User: The target is a bacterial CRM domain-containing protein: MMINSKQRAYLRALANPYEPIIQVGKGSLTPAVKASVSEALEARELIKIRVLKNNDQDVKELASALAASVSADLVQTMGRNFILYRPNSEKPVIELPK

The starting binder is a nanobody: EVQLVESGGGLVQAGGSLRLFCAASGFTFSFYDMAWLRQAPGKRREWVATITATGDTKYADSVKDRFTISRDNAKNTVSLQMNSLKPEDTAIYFCARRRGTSRDRNEDGFDYWGQGTQVTVSS

Computed backbone of the complex, before any changes:
């Protein structure tokens, strides 16, 4: 699902104080990492992910590829962190502004 | 299958201490906030304490400074240390998994529950 600019700003503000819940190291986009990210999104809808120092990939490229692979919106990248959003499939908790 | 199994309940004298445990399985424990709620006879289930996935804690006013919630993500457990127990703490204590980041402290804010463990505090 595509979020508009107003919704993106809302999600950025909501996620700003979050701590990373998933760390991504070498081998970045393995099936295990994708499954873990998809599971975390189903659990929380909005997550911050940290790209570890041992990963040399460009963070924006990694974030975009991972977001696409799990059907999530890339909300923001900030240094080695990025934020993904995907509403819970059955009962969303986060209410986006119109 | 998601399972939450509480243990550690029992009978204790007022002023005493008790530690409850909740064993979690069937889900990635580290992705979820967890909580303890309790239900006294004839009363509605009330929120006691919450611990976020990253370890931040909040407490109901009635238990603040006496109860400590903690988690061990390596063992998939949540604990509730209960000190300075009072007869009014008598209740069935439930471990619950928080629905996403819902701020609801009623039953709608939680999607899975344990069967509960009885705590009885005698005067």
């Amino acid at each position: 699902m595509m979020i508009n600019s107003k919704q993106r700003a809302y999600l950025r503000a909501l996620a700003n104080p979050y701590e990373p819940i998933i760390q991504v190291g070498k081998g970045s986009l393995t099936p295990a990492v994708k499954a873990s990210v998809s599971e975390a999104l189903e659990a929380r809808e909005l997550i911050k992910i940290r790209v570890l120092k041992n990963n040399d990939q460009d963070v924006k490229e990694l974030a975009s590829a991972l977001a696409a692979s799990v059907s999530a919106d890339l909300v923001q990248t900030m240094g080695r962190n990025f934020i993904l959003y995907r509403p819970n499939s059955e009962k969303p908790v986060i209410e986006l502004p119109k | 299958e998601v399972q939450l199994v509480e243990s550690g309940g029992g009978l204790v004298q007022a002023g005493g201490s008790l530690r409850l445990f909740c064993a979690a399985s069937g889900f990635t424990f580290s992705f979820y906030d967890m909580a303890w709620l309790r239900q006294a006879p004839g009363k509605r289930r009330e929120w006691v304490a919450t611990i976020t996935a990253t370890g931040d804690t909040k407490y109901a006013d009635s238990v603040k400074d006496r109860f400590t919630i903690s988690r061990d993500n390596a063992k998939n457990t949540v604990s509730l240390q209960m000190n300075s127990l009072k007869p009014e703490d008598t209740a069935i204590y439930f471990c619950a998994r928080r629905r996403g980041t819902s701020r609801d402290r009623n039953e709608d804010g939680f999607d899975y529950w344990g069967q509960g463990t009885q705590v009885t505090v005698s005067s």

Where do they meet?

Advisor: All structures and binding effects described here come from computational prediction, not from experiments. Numbering is sequential along each chain, with no antibody scheme.

The binder's CDR1 supplies most of the interface. F31 lies against target I21, I22, S36, E39 and A40, and its backbone hydrogen-bonds to target R44. D33 forms a salt bridge with that arginine, Y32 rests on target A43, and T28 hydrogen-bonds to target E39. In CDR2, T54 touches target E19. In CDR3, R99 meets target V93 and the similarly charged K91.

User: What happens with T to K at position 28 and D to S at position 108? T28 bonds to target E39, while D108 in CDR3 has no stable contact.

Advisor: This design is predicted to bind better, and both substitutions carry forward. K28 forms a salt bridge with target E39, while S108 stays unengaged. The charge pairing plausibly helps, though neither change is isolated.

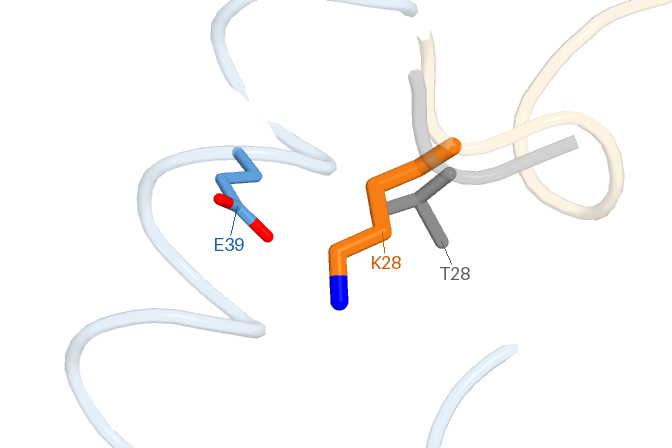
T to K at position 28, with the old side chain gray, the new one orange and target E39 blue. Only one of the repeated predictions is pictured each time, with dashes for its possible hydrogen bonds; the discussion ignores those that don't recur across predictions.

User: In CDR3, G100 grazes target A43 and V93, and S102 grazes that same valine. What about G to K at position 100 with S to T at position 102?

Advisor: The pair is expected to reduce affinity sharply, and no reliable pose emerges. The loop may need glycine's small size or flexibility.

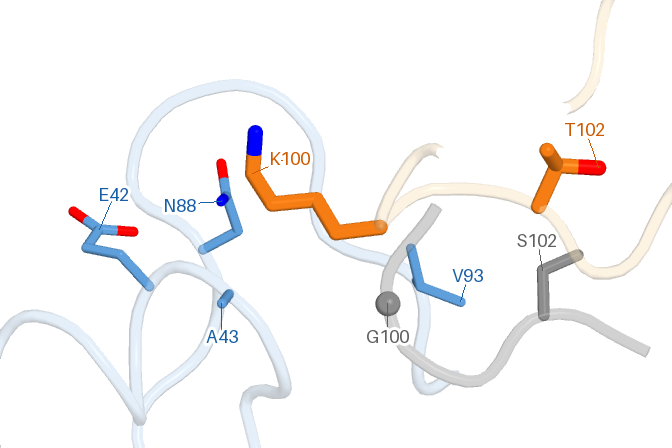
G to K at position 100 and S to T at position 102, near target A43 and V93.

User: And G to F at position 100 with T to E at position 101? Binder T101 lightly touches target Y18, R44, V93 and I94.

Advisor: Predicted binding is far worse, with no dependable placement. Crowding at position 100 would fit both glycine replacements, but the accompanying substitutions could also matter.

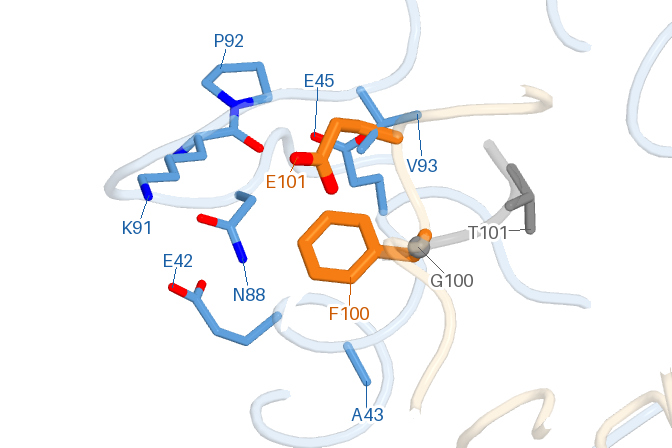
G to F at position 100 and T to E at position 101, overlaid on the earlier pose near target A43 and V93.

User: F31 covers the patch around target A40, and D33 pairs with target R44. What about F to D at position 31 and D to Q at position 33?

Advisor: A large loss of affinity is expected. The pose is uncertain, perhaps because a charge replaces the packed ring while the salt bridge loses its acid.

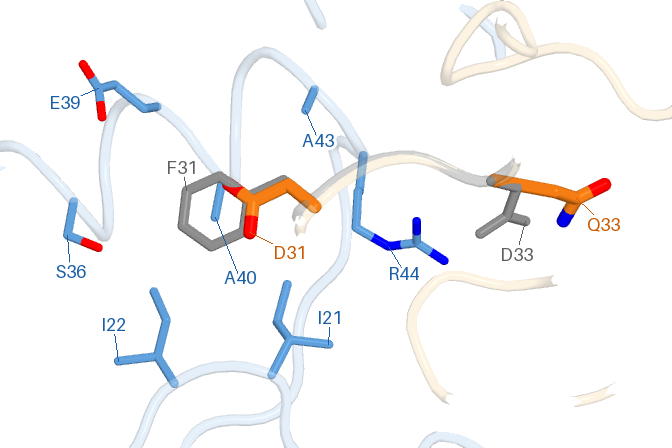
F to D at position 31 and D to Q at position 33, overlaid on the earlier pose near target A40 and R44.

User: How about D to E at position 33, opposite target R44, with R to A at position 99, which rests on target V93?

Advisor: This is predicted to bind much worse, without a trustworthy pose. Glutamate keeps the charge, so its extra length or the lost arginine packing may be responsible.

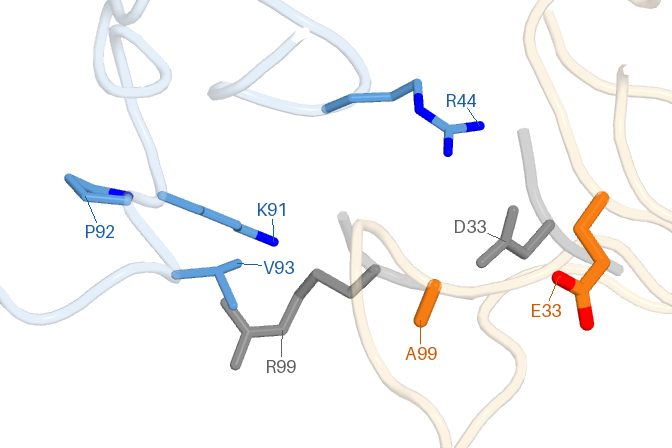
D to E at position 33 and R to A at position 99, near target R44 and V93.

User: Take K to T at position 28, D to S at position 33 and R to K at position 99. The old residues contact target E39, R44 and V93, respectively.

Advisor: Together they are expected to reduce affinity greatly. The binder cannot be placed reliably, possibly because two salt bridges disappear at once.

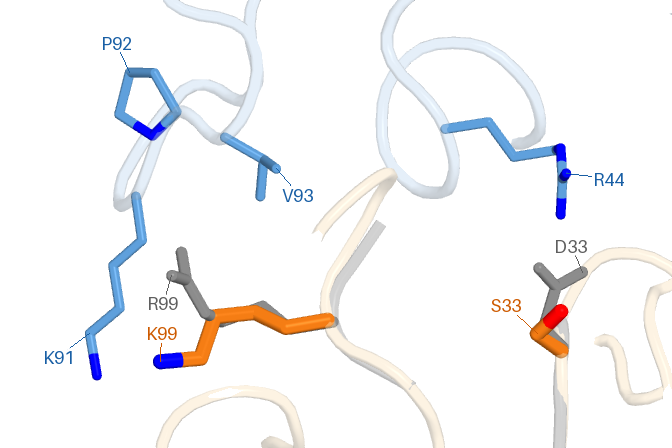
D to S at position 33 and R to K at position 99, overlaid on the earlier pose near target R44 and V93.

User: What about K to T at position 28, S to T at position 102 and N to I at position 106? K28 pairs with target E39, S102 skims target V93, and N106 has no lasting contact.

Advisor: The design is predicted to bind far worse than the best design so far. T28 hydrogen-bonds to target E39 and T102 disengages. Binder R99 gains packing with target A43 and N88, and binder G100 gains a backbone hydrogen bond to target A43. The lost salt bridge or an altered CDR3 shape may outweigh these additions.

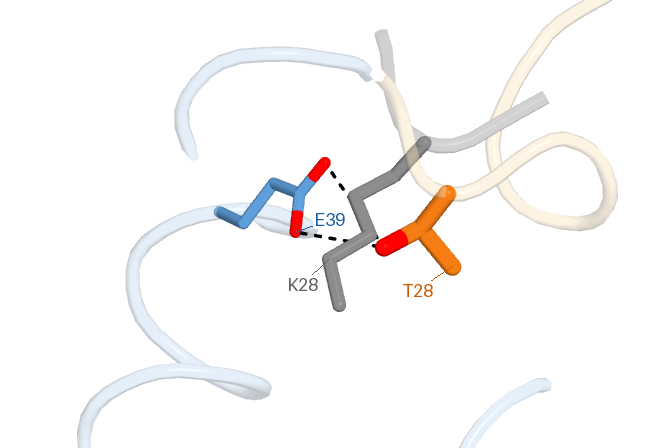
K to T at position 28, beside target E39.

User: Y32 sits on target A43, and R99 on target V93. What follows from Y to W at position 32 and R to E at position 99?

Advisor: Expected affinity falls steeply, and the pose is unresolved. The larger ring may not fit, or the charge reversal may disturb CDR3.

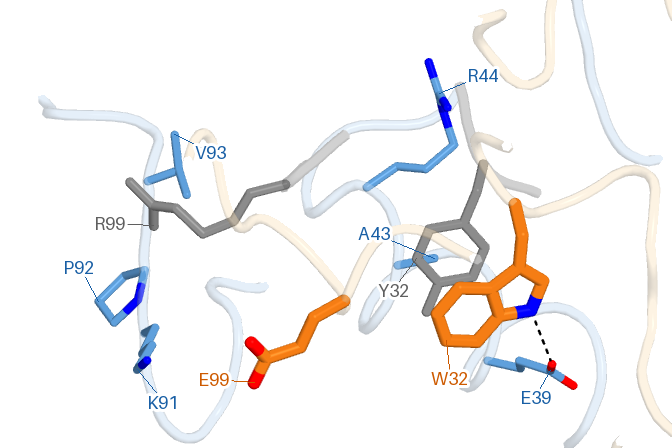
Y to W at position 32 and R to E at position 99, near target A43, K91 and V93.

User: And F to W at position 31 with D to H at position 33, changing the ring on target A40 and the partner of target R44?

Advisor: Much worse binding is predicted, with no clear pose. Tryptophan may be too bulky, and histidine cannot supply aspartate's negative charge.

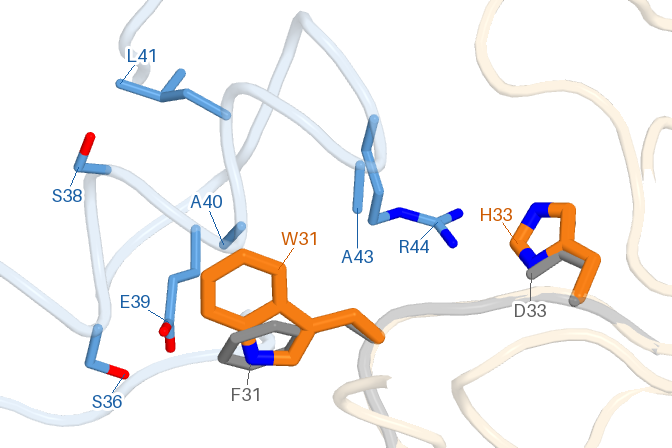
F to W at position 31 and D to H at position 33, overlaid on the earlier pose near target A40 and R44.

User: T101 and S102 both brush target V93. What about T to I at position 101 and S to T at position 102?

Advisor: These are expected to reduce affinity substantially. I101 packs against target R44 and I94, and T102 still brushes target V93, so the contacts don't explain the loss. Every design with T102 has fared poorly, though always with other substitutions present.

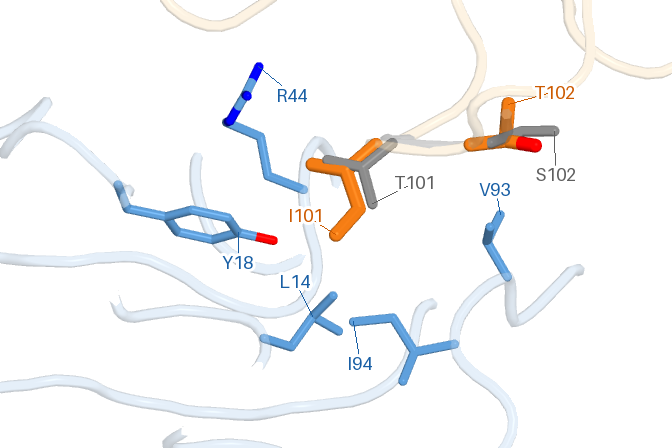
T to I at position 101 and S to T at position 102, near target R44, V93 and I94.

User: Consider Y to E at position 32 and S to M at position 102, where the old residues lean on target A43 and graze target V93.

Advisor: That design is predicted to bind far worse and lacks a convincing pose. Glutamate is probably a poor replacement for a ring against nonpolar alanine, although methionine may contribute.

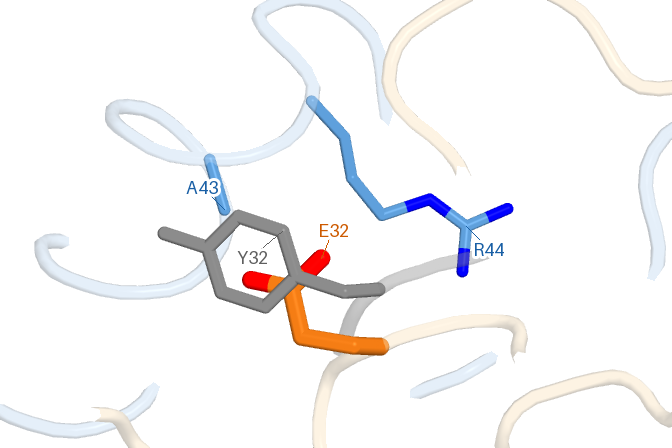
Y to E at position 32, near target A43 and R44.

User: What if the rings on target A40 and A43 both change, with F to W at position 31 and Y to H at position 32?

Advisor: Affinity is expected to drop heavily, with no settled pose. Binder D33 is intact here, suggesting that the size or polarity of these rings matters too.

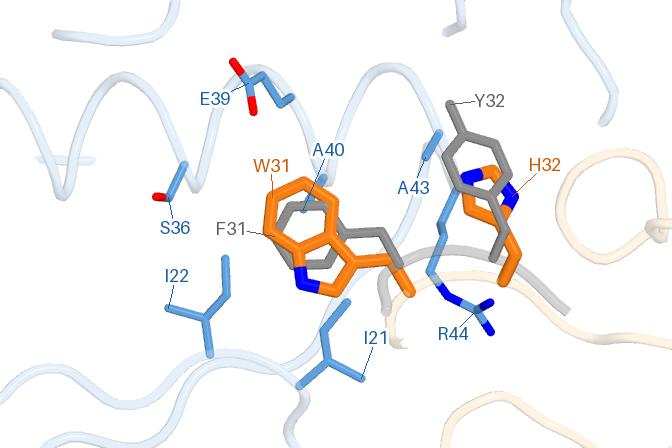
F to W at position 31 and Y to H at position 32, near target I22, A40 and A43.

User: How about D to S at position 56, T to Q at position 101 and N to R at position 106? D56 in CDR2 and N106 lack stable contacts, while T101 skims target Y18, R44, V93 and I94.

Advisor: The combination is expected to enhance affinity and becomes the best design so far. Q101 packs against and hydrogen-bonds to target Y18 and R44, and also bonds to the backbone of target R44 and L46. S56 and R106 remain unengaged, so glutamine's longer reach and amide group are the likeliest explanation.

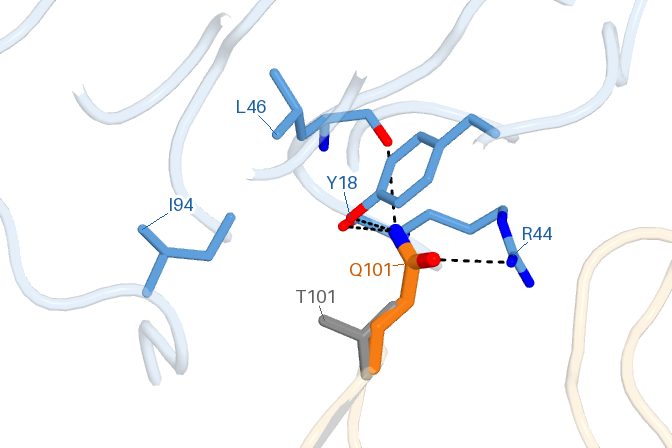
T to Q at position 101, near target Y18, R44 and L46.

User: S30 and R103 make only glancing contact with target I21 and L14, respectively. What about S to R at position 30 and R to M at position 103?

Advisor: This design is predicted to bind better, so both substitutions are kept. R30 hydrogen-bonds to the backbone of target I21, while M103 has no persistent contact. Arginine's reach probably helps, though the two effects cannot be separated.

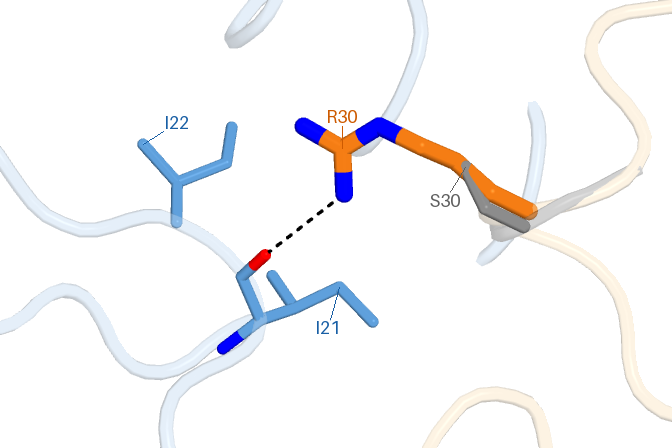
S to R at position 30, near target I21 and I22.

User: And Q to I at position 101, R to G at position 106 and S to E at position 108? Only Q101 engages the target, at Y18, R44 and L46.

Advisor: They are expected to reduce affinity. I101 lies against target L14 and I94 without glutamine's hydrogen bonds. Binder R30 also loses its bond, although binder K28 regains a salt bridge with target E39 that had lapsed. The missing hydrogen bonds plausibly dominate.

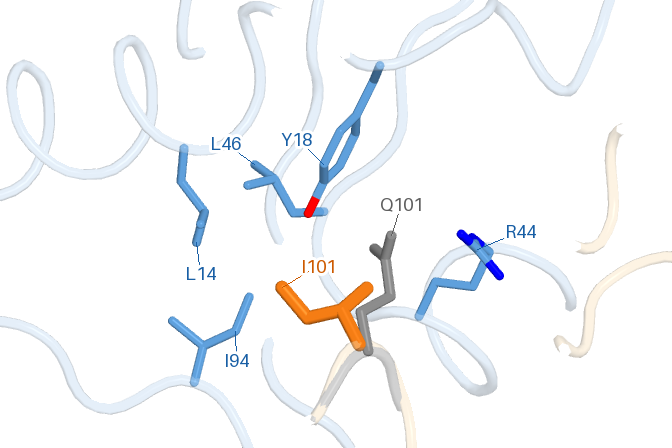
Q to I at position 101, near target L14, Y18, R44 and I94.

User: What about K to N at position 28 and F to V at position 31? K28 touches target E39, and F31 spans target I21, I22, S36, E39 and A40.

Advisor: Predicted binding is far worse. N28 hydrogen-bonds to target E39. V31 keeps the backbone bond to target R44 but packs only against target I21 and A40, suggesting that valine is too small for this patch.

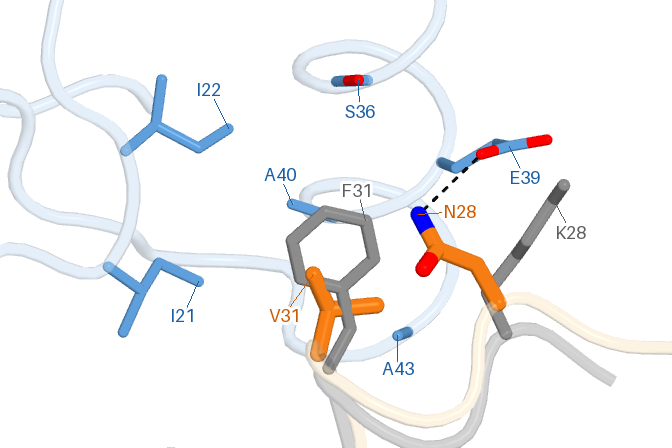
K to N at position 28 and F to V at position 31, near target I21, E39 and A40.

User: Take F to M at position 31, Y to R at position 32 and A to R at position 53. The rings cover target A40 and A43, and A53 in CDR2 grazes target I21 and R44.

Advisor: This is expected to reduce affinity severely, leaving no credible pose. Losing both rings may undo the packing, and R53 could crowd or repel target R44.

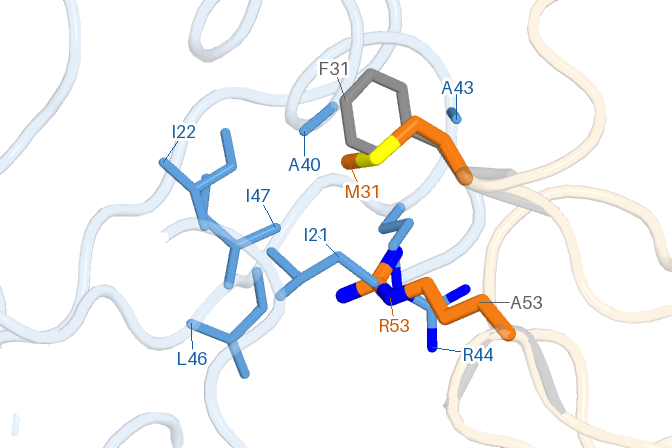
F to M at position 31 and A to R at position 53, overlaid on the earlier pose near target I21, A40 and R44.

User: What about T to S at position 52, which has no regular contact, and Q to I at position 101, which bonds to target Y18, R44 and L46?

Advisor: It is predicted to bind worse. S52 stays unengaged, and I101 packs against target R44 and I94 without hydrogen bonds. Both designs replacing glutamine lose ground, suggesting that this spot prefers a polar partner.

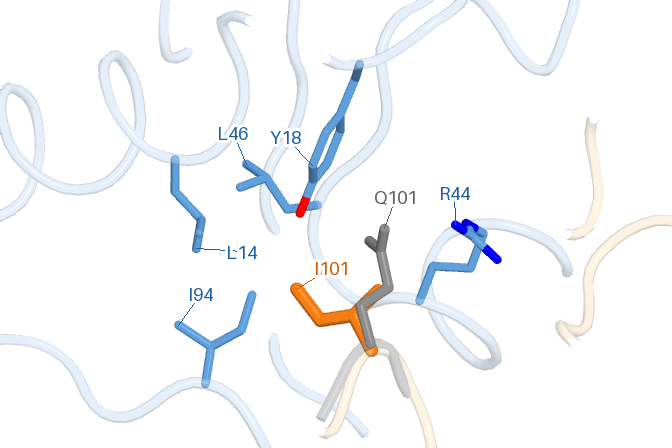
Q to I at position 101, near target Y18, R44, L46 and I94.

User: Which design comes out best, and what does this target want?

Advisor: The best overall carries K28, R30, S56, Q101, M103, R106 and S108, and is predicted to bind far better than the starting nanobody: EVQLVESGGGLVQAGGSLRLFCAASGFKFRFYDMAWLRQAPGKRREWVATITATGSTKYADSVKDRFTISRDNAKNTVSLQMNSLKPEDTAIYFCARRRGQSMDRRESGFDYWGQGTQVTVSS

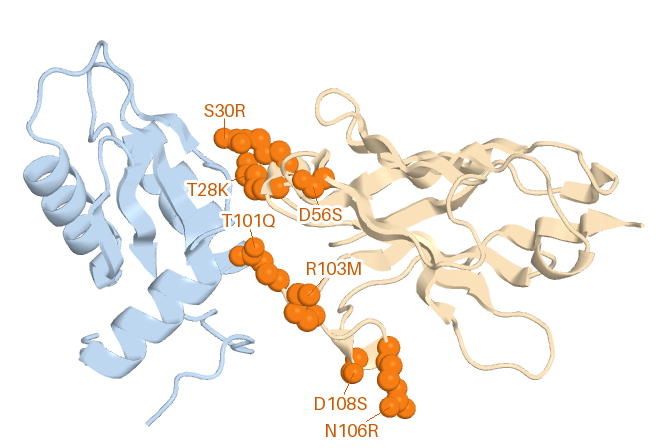
The whole final complex, with the target pale blue, the binder pale orange and the changed side chains as orange spheres.

The predictions favor an aromatic CDR1 core, with F31 spread over target I21, I22 and the helix around A40, and Y32 on target A43. Around it they favor polar partners: a short acid at position 33 for target R44, lysine at 28 beside target E39, a long hydrogen-bond donor at 30 for the target's I21 backbone, and glutamine at 101 for target Y18, R44 and L46.

They disfavor replacing either ring or D33, enlarging binder G100 or S102, changing binder R99, and putting isoleucine at 101. Because the substitutions come in groups, each single-position preference remains an inference.